Client: One glutamate on my target lies among a binder serine, a phenylalanine and an aspartate. The target is a putative hemerythrin HHE cation binding domain protein from Microthrix, possibly just one domain of it.

Target sequence: MCDHCGCREFAPIAELTADHEQILSMAWAIVEAVRAGRPADVDEVGRLVTLLDAHAAKEEFGLYPELMELGELTEVACAVLEEEHRTIRAALVEGHFDRREYYALSAHIEVEEMELFSAAGYEFEEPEWVEMAAVHNAVDSGDRTAERTLQ

My starting 69-residue minibinder: VEELLKKFLERLRKSYETFLKMSKKAKKHSSSPESYEKQLEYLAPKFFRFARIDADQFEDEIEEEIERQ

Predicted structure:
């Protein structure tokens, strides 16, 4: 895996951004099913939940803590973002995800892309980028629940 | 209708204020015009994308309100 720190200062952010595009696209497909009066495809929901879980872990154990350490994200704002992850996930799993939840998801992503990713771009230096890459690798390798990144 | 429009304008105003805040921060952190331009090339498309989604939400809400009448 070549997307670790050092040579690609913004590689972790590019990955999270790509996740957001995929998450929104898959979420919209679920909205279309609900609007047609059909239950969402179980396999499609499962793939989205899997993607969302990995993505949220990278944010909650990498991006958010690093921003908080630098004073760029408050504890209250972080708690709101983390709760939004749980609420969106619950809507998917419980089968009541529709347009309202899609727009809430979009608003959540807007905060991250406009404010948090920008703050990381301005404030992170090599140690923060190294830590983000380590978290992303741990999540992707399946170590995310047993081993947190070193602090 | 007026309440729905007010809600849309408030969402758009919040997005605009965020874009202005981040643009000012980008200027402060940029060591060159090229660095600043690169940050604006990141921020501006995102602002417009999310503003478009806000507009889509407003259109959906208006459609539902008209159908109820």
């Amino acid at each position: 895996m070549c997307d670790h720190c050092g040579c690609r200062e913004f590689a972790p952010i590019a990955e999270l951004t790509a996740d957001h595009e995929q998450i929104l696209s898959m979420a919209w497909a679920i909205v279309e099913a609900v609007r047609a009066g059909r239950p969402a495809d179980v396999d499609e929901v499962g793939r989205l939940v899997t993607l969302l879980d990995a993505h949220a872990a990278k944010e909650e154990f990498g991006l958010y803590p690093e921003l908080m350490e630098l004073g760029e994200l408050t504890e209250v704002a972080c708690a709101v973002l983390e709760e939004e992850h749980r609420t969106i996930r619950a809507a998917l799993v419980e089968g009541h995800f529709d347009r309202r939840e899609y727009y809430a998801l979009s608003a959540h992503i807007e905060v991250e892309e406009m404010e948090l990713f920008s703050a990381a771009g301005y404030e992170f230096e090599e140690p923060e980028w190294v830590e983000m890459a380590a978290v992303h690798n741990a999540v992707d390798s399946g170590d995310r629940t047993a081993e947190r990144t070193l602090q | 209708v007026e309440e729905l429009l007010k809600k849309f304008l408030e969402r758009l105003r919040k997005s605009y204020e965020t874009f202005l805040k981040m643009s000012k921060k980008a200027k402060k952190h940029s060591s060159s015009p090229e660095s600043y331009e690169k940050q604006l090339e990141y921020l501006a498309p995102k602002f417009f994308r999310f503003a478009r989604i806000d507009a889509d939400q407003f259109e959906d809400e208006i459609e539902e309100e008209i159908e109820r009448q």

Consultant: That is Glu110, on a mostly helical site that faces two binder helices. Every structure and binding effect here is computed, not measured. Mutations are always in the binder, and each mutant is compared with the current lead, initially your starting design.

Client: In helix 2, Arg49 forms a salt bridge with target Glu21, and Ile53 rests on target Tyr103 and Ser106. What happens to binding with R49S and I53V?

Consultant: Predicted binding stays about the same, so the lead stands. Ser49 loses the bridge and Val53 keeps only Tyr103, suggesting that neither lost contact is essential.

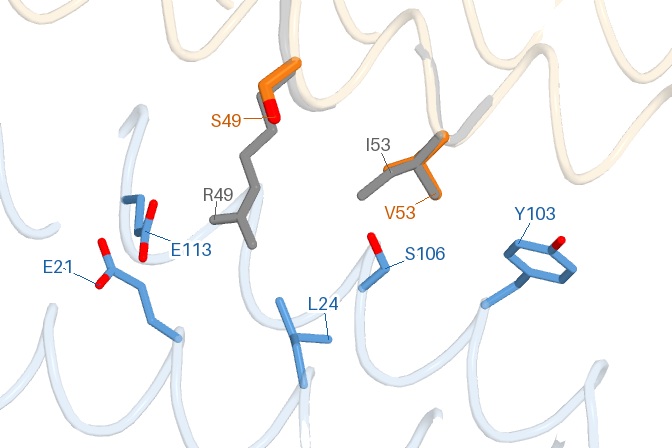
R49S and I53V near target Glu21, Tyr103 and Ser106, with old side chains gray, new ones orange and target residues blue. These views use one predicted model apiece and draw its polar contacts as dashes; some don't hold up in repeat predictions, and the text doesn't count them.

Client: Lys25, in helix 1, pairs with target Glu72 and lies against Tyr122. Asp54, in helix 2, sits near target Glu110. How do K25L and D54H affect the favourability of binding?

Consultant: It goes up in the predictions, making this the current lead. Leu25 keeps only the Tyr122 contact, while His54 hydrogen-bonds to Glu110. Relieving repulsion between two acids is a plausible reason, though neither mutation appears alone.

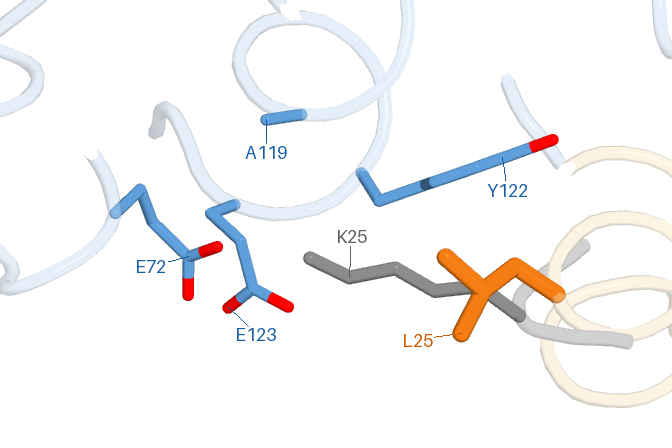
K25L near target Glu72 and Tyr122.

Client: Loop residue Ser31 hydrogen-bonds to target His4, and Phe50 in helix 2 covers target Ile109, Glu110 and Glu113. Weaker or stronger with S31I and F50K?

Consultant: Far weaker, by prediction, with no reliable placement of the binder. Lysine might seem suited to the glutamates, but losing the ring's broad surface may cost more. The loop mutation could also contribute.

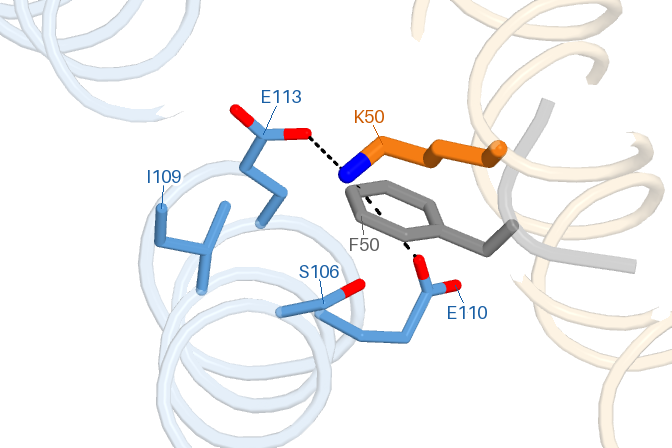
F50K near target Ile109, Glu110 and Glu113.

Client: In helix 2, Tyr42 leans on target Arg8, while Asp60 bridges to target Arg35 and Arg99 and hydrogen-bonds to Tyr103. What do Y42P and D60E do to complex formation?

Consultant: It is predicted to be disfavoured. Pro42 makes no lasting contact, and Glu60 keeps Arg99 and Tyr103 but loses Arg35. Proline probably also strains the helix.

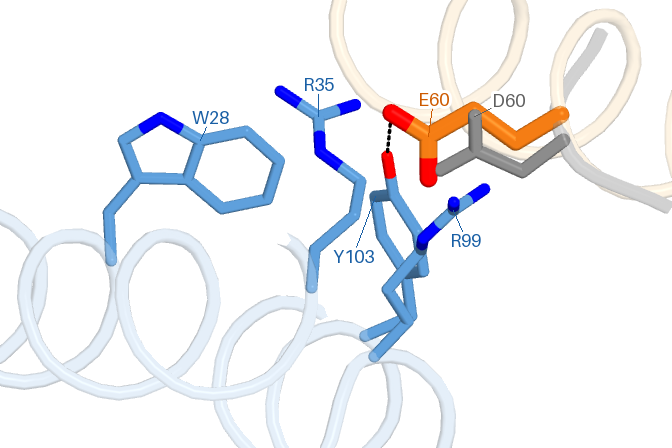
D60E near target Arg35, Arg99 and Tyr103.

Client: Thr18, in helix 1, touches target Glu115, and Glu61, in helix 2, has no regular partner. What happens with T18R and E61D?

Consultant: Predicted binding increases, and this becomes the current lead, with all four mutations carried forward. Arg18 bridges to target Glu110 and Glu115 and lies along Met114. Asp61 pairs with target Arg99, although binder Asp60 loses that bridge and binder Lys21 loses Glu115. Both new residues complement nearby charges, so either may be responsible.

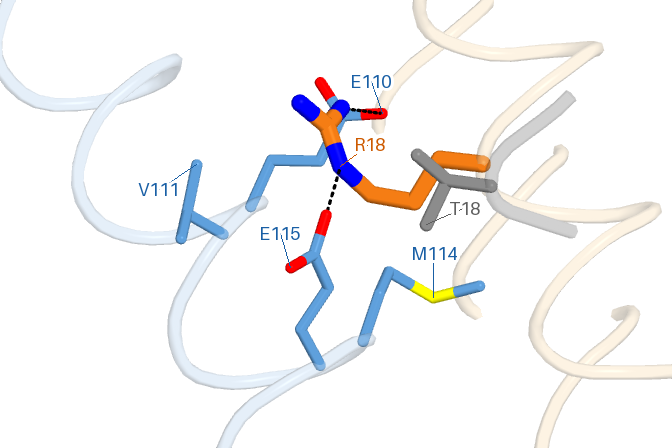
T18R near target Glu110, Met114 and Glu115.

Client: In helix 1, Ser15 hydrogen-bonds to target Glu110, and Met22 rests on target Met114 and Glu115. How does favourability respond to S15T and M22N?

Consultant: It is essentially unaffected in the predictions. Thr15 retains the hydrogen bond, and Asn22 bonds to target Ser118 and the Met114 backbone, perhaps offsetting lost packing. The lead stays.

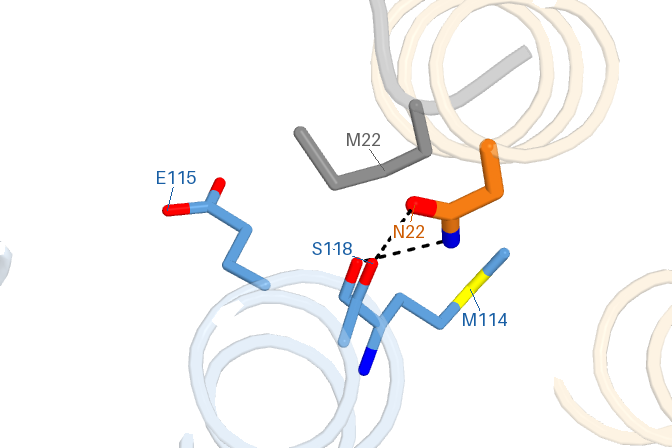
M22N near target Met114, Glu115 and Ser118.

Client: Lys7 and Lys24, in helix 1, make no persistent target contact. Weaker or stronger with K7E and K24R?

Consultant: Neither, as modelled. The replacements also stay clear of the target, which probably explains why even a charge reversal is tolerated.

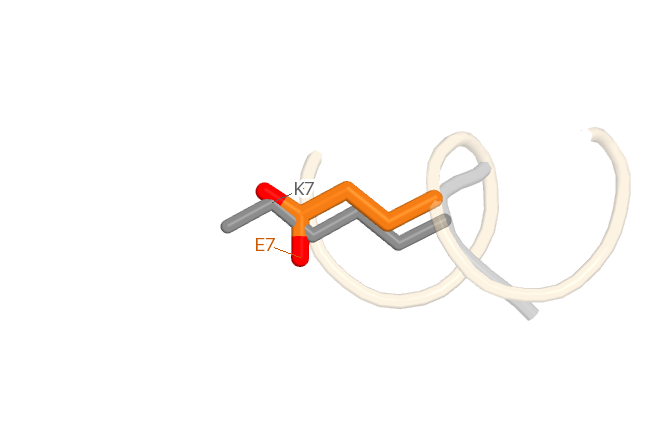
K7E, with no target residue close enough to draw.

Client: Ser15 bonds to target Glu110, and Asp61 pairs with target Arg99. What do you predict for the complex with S15Q and D61P?

Consultant: Its formation is predicted to be strongly disfavoured. Gln15 only grazes Glu110, Pro61 has no partner, and binder Glu64 loses Arg99, though Asp60 regains it. Glutamine may be too long where serine and threonine fit, and proline may distort helix 2.

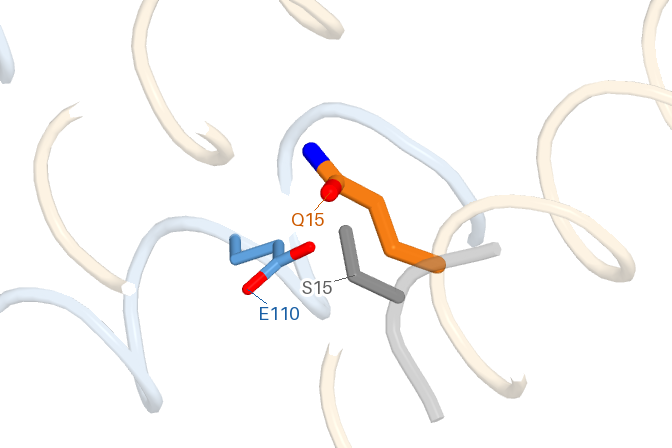
S15Q near target Glu110.

Client: Tyr42 contacts target Arg8, and Gln57, in helix 2, lies against target Tyr103. What happens with Y42S and Q57M?

Consultant: Predicted binding decreases sharply. Met57 still meets Tyr103, but Ser42 no longer holds Arg8. The missing ring is a likely cause, though methionine may share the blame.

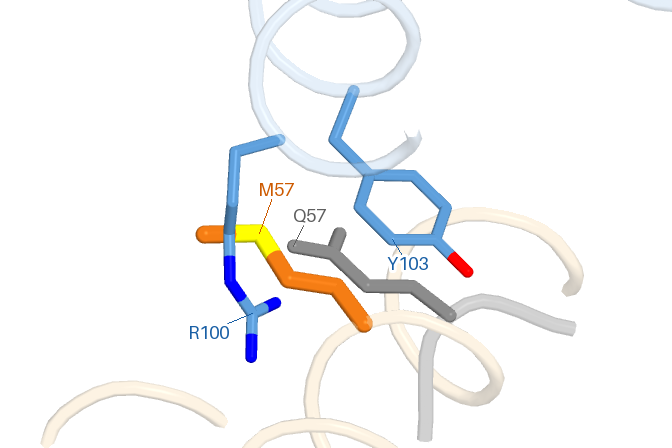
Q57M near target Arg100 and Tyr103.

Client: With Tyr42 on target Arg8 and Ile53 on target Tyr103 and Ser106, how do Y42D and I53Y affect favourability?

Consultant: The computed favourability goes down. Asp42 merely brushes target Asp3 and His4, forming no bridge to Arg8. Tyr53 reaches target Leu24, Tyr102 and Ser106 but leaves Tyr103, and its new contacts apparently fail to compensate.

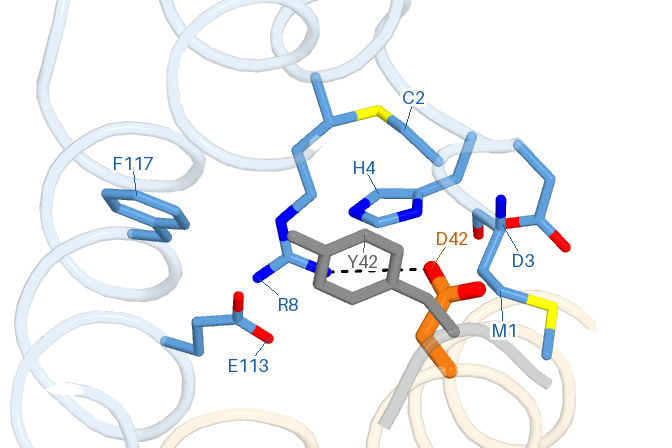
Y42D near target Asp3, His4 and Arg8.

Client: Arg18 bridges to target Glu110 and Glu115, and Phe50 covers target Ile109, Glu110 and Glu113. Weaker or stronger with R18E and F50L?

Consultant: Much weaker in the predictions, and no dependable bound arrangement emerges. Glu18 would put an acid among acids, and leucine offers less surface than phenylalanine. Either could matter.

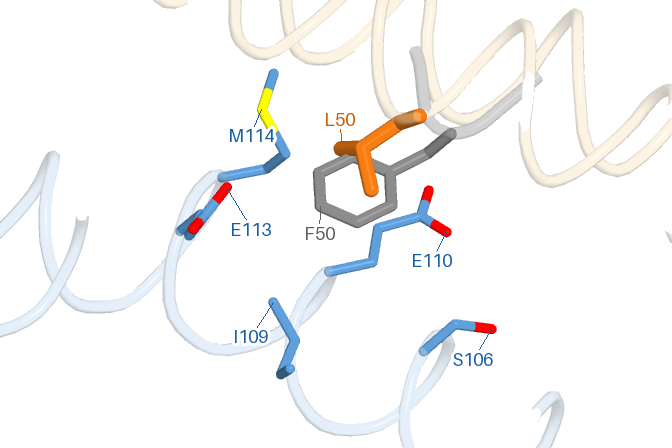
F50L near target Ile109, Glu110 and Glu113.

Client: Lys46, in helix 2, pairs with target Glu113 and touches Met114, one turn from Phe50 on target Ile109. What do K46H and F50H do to complex formation?

Consultant: It is predicted to be heavily disfavoured. Both histidines hydrogen-bond to Glu113, and His50 still touches Ile109 and Glu110. These mostly neutral, polar rings probably substitute poorly for a full charge and a larger hydrophobic ring.

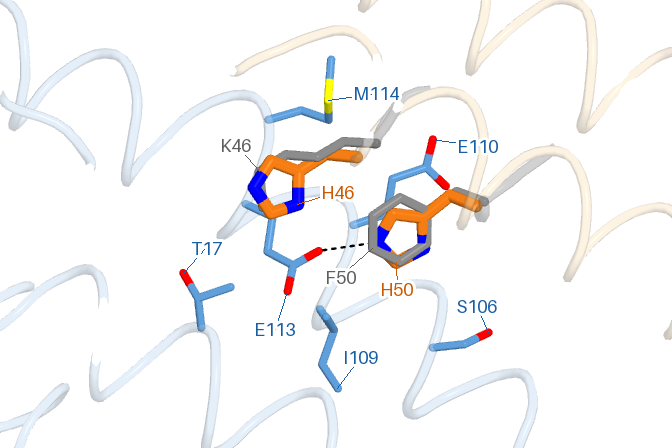
K46H and F50H near target Ile109, Glu110, Glu113 and Met114.

Client: Ile53 rests on target Tyr103 and Ser106, and Glu64, in helix 2, pairs with target Arg99. What happens with I53H and E64L?

Consultant: Predicted binding decreases. His53 hydrogen-bonds to Ser106 but gives up Tyr103, and Leu64 hardly reaches Arg99. The lost packing and salt bridge seem to outweigh the gains, which include a bridge from binder Glu63 to target Arg35.

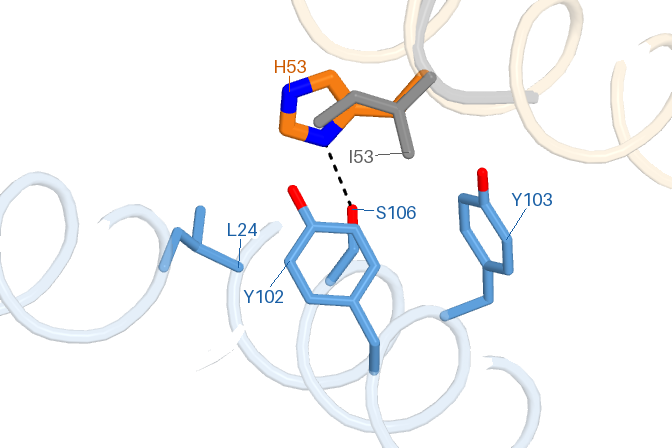
I53H near target Tyr103 and Ser106.

Client: Met22 lies on target Met114 and Glu115. Gln39, in helix 2, touches target His4 and hydrogen-bonds to Tyr122. How do M22E and Q39M affect favourability?

Consultant: It is predicted to change little, so the lead stays. Glu22 keeps both contacts, and Met39 settles against target Ser118 and Tyr122. Similar reach may matter more than polarity here.

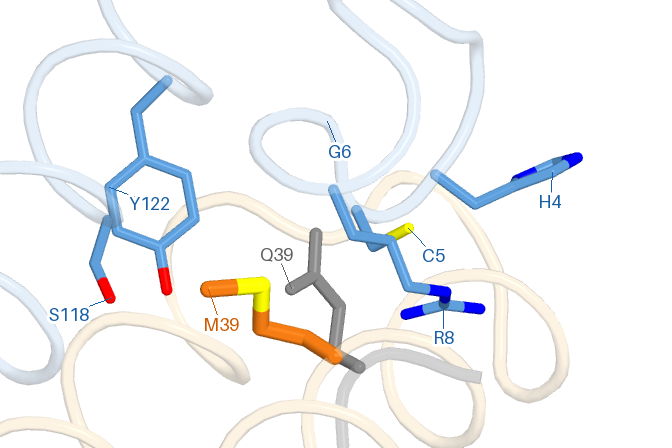
Q39M near target His4, Ser118 and Tyr122.

Client: Loop residue Ser30 has no steady partner, and Arg49 now only skims target Glu21, Leu24 and Glu113. Weaker or stronger with S30G and R49L?

Consultant: Weaker, as computed. Neither replacement engages the target. Elsewhere, binder Gln39 loses its hydrogen bond to Tyr122 and Asp60 its bridge to Arg35, but other contacts appear, leaving no clear explanation.

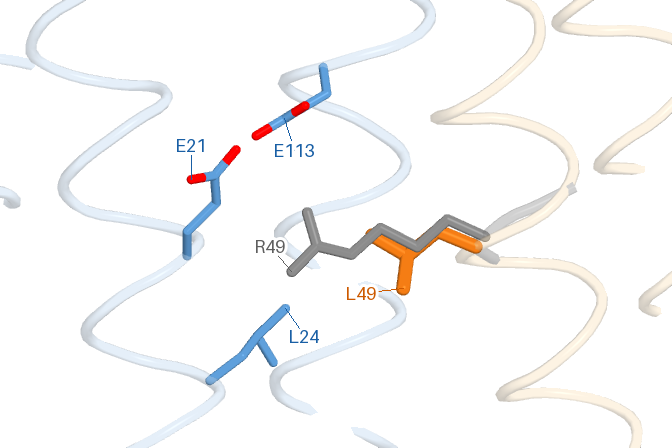
R49L near target Glu21, Leu24 and Glu113.

Client: Met22 contacts target Met114 and Glu115, and Lys46 pairs with target Glu113. What do you expect for the complex with M22R and K46M?

Consultant: Its formation is predicted to be much less favoured. Met46 keeps its packing but cannot form a salt bridge. Arg22 bonds to the Glu113 backbone and touches Met114 and Ser118, while binder Arg18 loses Glu110. Both mutants lacking Lys46 fare badly, hinting that its charge matters.

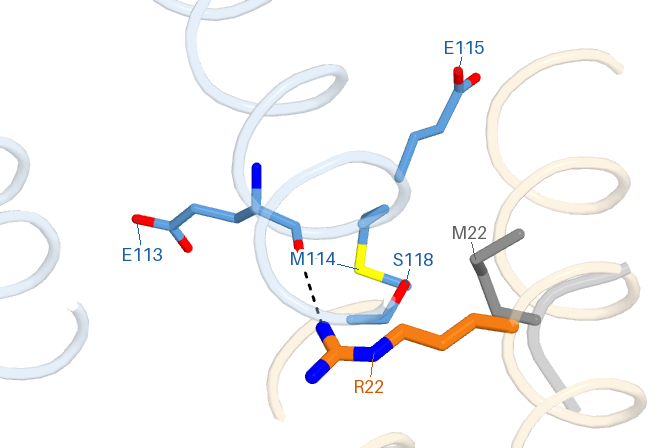
M22R near target Glu113, Met114 and Ser118.

Client: Back to Tyr42 on target Arg8 and Ile53 on target Tyr103 and Ser106. What happens with Y42N and I53V?

Consultant: Predicted binding decreases. Asn42 finds no lasting partner, and Val53 keeps only Tyr103. Valine is tolerated in the first mutant, albeit in a different background, so losing the tyrosine is the likelier cause.

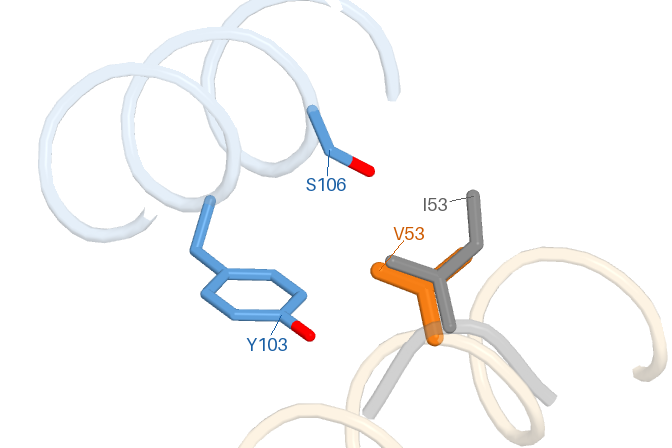
I53V near target Tyr103 and Ser106.

Client: Ile53 and Asp60 both touch target Tyr103, and Asp60 also pairs with target Arg35. How do I53Y and D60K affect favourability?

Consultant: It drops steeply in the predictions, leaving the binder's position uncertain. The other Tyr53 mutant still docks, so I suspect repulsion between Lys60 and the target's Arg35 and Arg99.

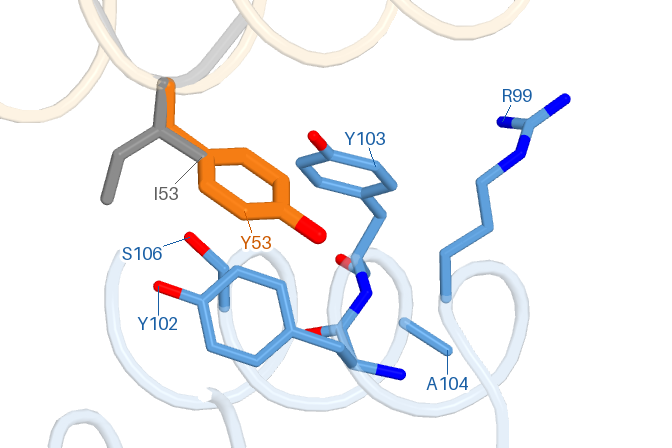
I53Y laid onto the earlier design's pose, near target Tyr102, Tyr103 and Ser106.

Client: Arg18 bridges to target Glu110 and Glu115, and Gln39 contacts target His4 and Tyr122. Weaker or stronger with R18V and Q39F?

Consultant: Weaker, by prediction. Val18 still touches Met114 and Glu115 but forms no bridges, and Phe39 meets Tyr122 without a hydrogen bond. Since Met39 is tolerated without that bond, the missing arginine looks more costly, though the ring's bulk may contribute.

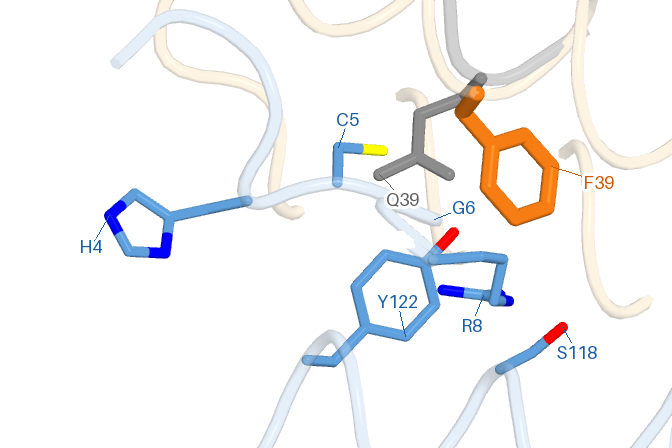
Q39F near target His4 and Tyr122.

Client: Which design comes out best?

Consultant: The one carrying T18R, K25L, D54H and E61D. It is predicted to bind far better than the start, with a confidently modelled interface.

Its sequence: VEELLKKFLERLRKSYERFLKMSKLAKKHSSSPESYEKQLEYLAPKFFRFARIHADQFEDDIEEEIERQ

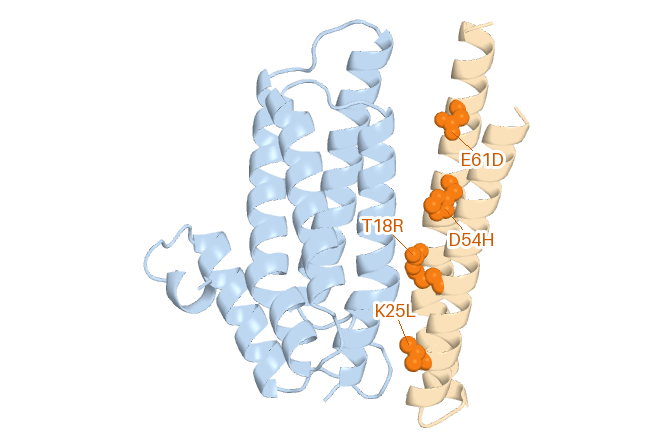
The final complex, with the target pale blue, the binder pale orange and side chains that differ from the start as orange spheres.

Client: What does this target want from a binder?

Consultant: The predictions favour matching two oppositely charged patches. The target's acidic Glu110, Glu113 and Glu115 suit positive side chains at binder positions 18 and 46, a small hydroxyl at 15 and a hydrogen-bond donor such as histidine at 54. Its basic Arg35 and Arg99 suit acids at 60, 61 and 64.

They also favour phenylalanine at 50 over target Ile109, tyrosine at 42 against Arg8, and a compact branched residue at 53 by Tyr103. Binder Phe19, Met22 and Leu43 surround target Met114, while positions 22 and 39 accept some variety, and 7 and 24 seem free to change.

The predictions argue against like charges facing either patch, prolines in helix 2, and replacing the rings at 42 and 50. Because mutations come in pairs, each preference remains an inference.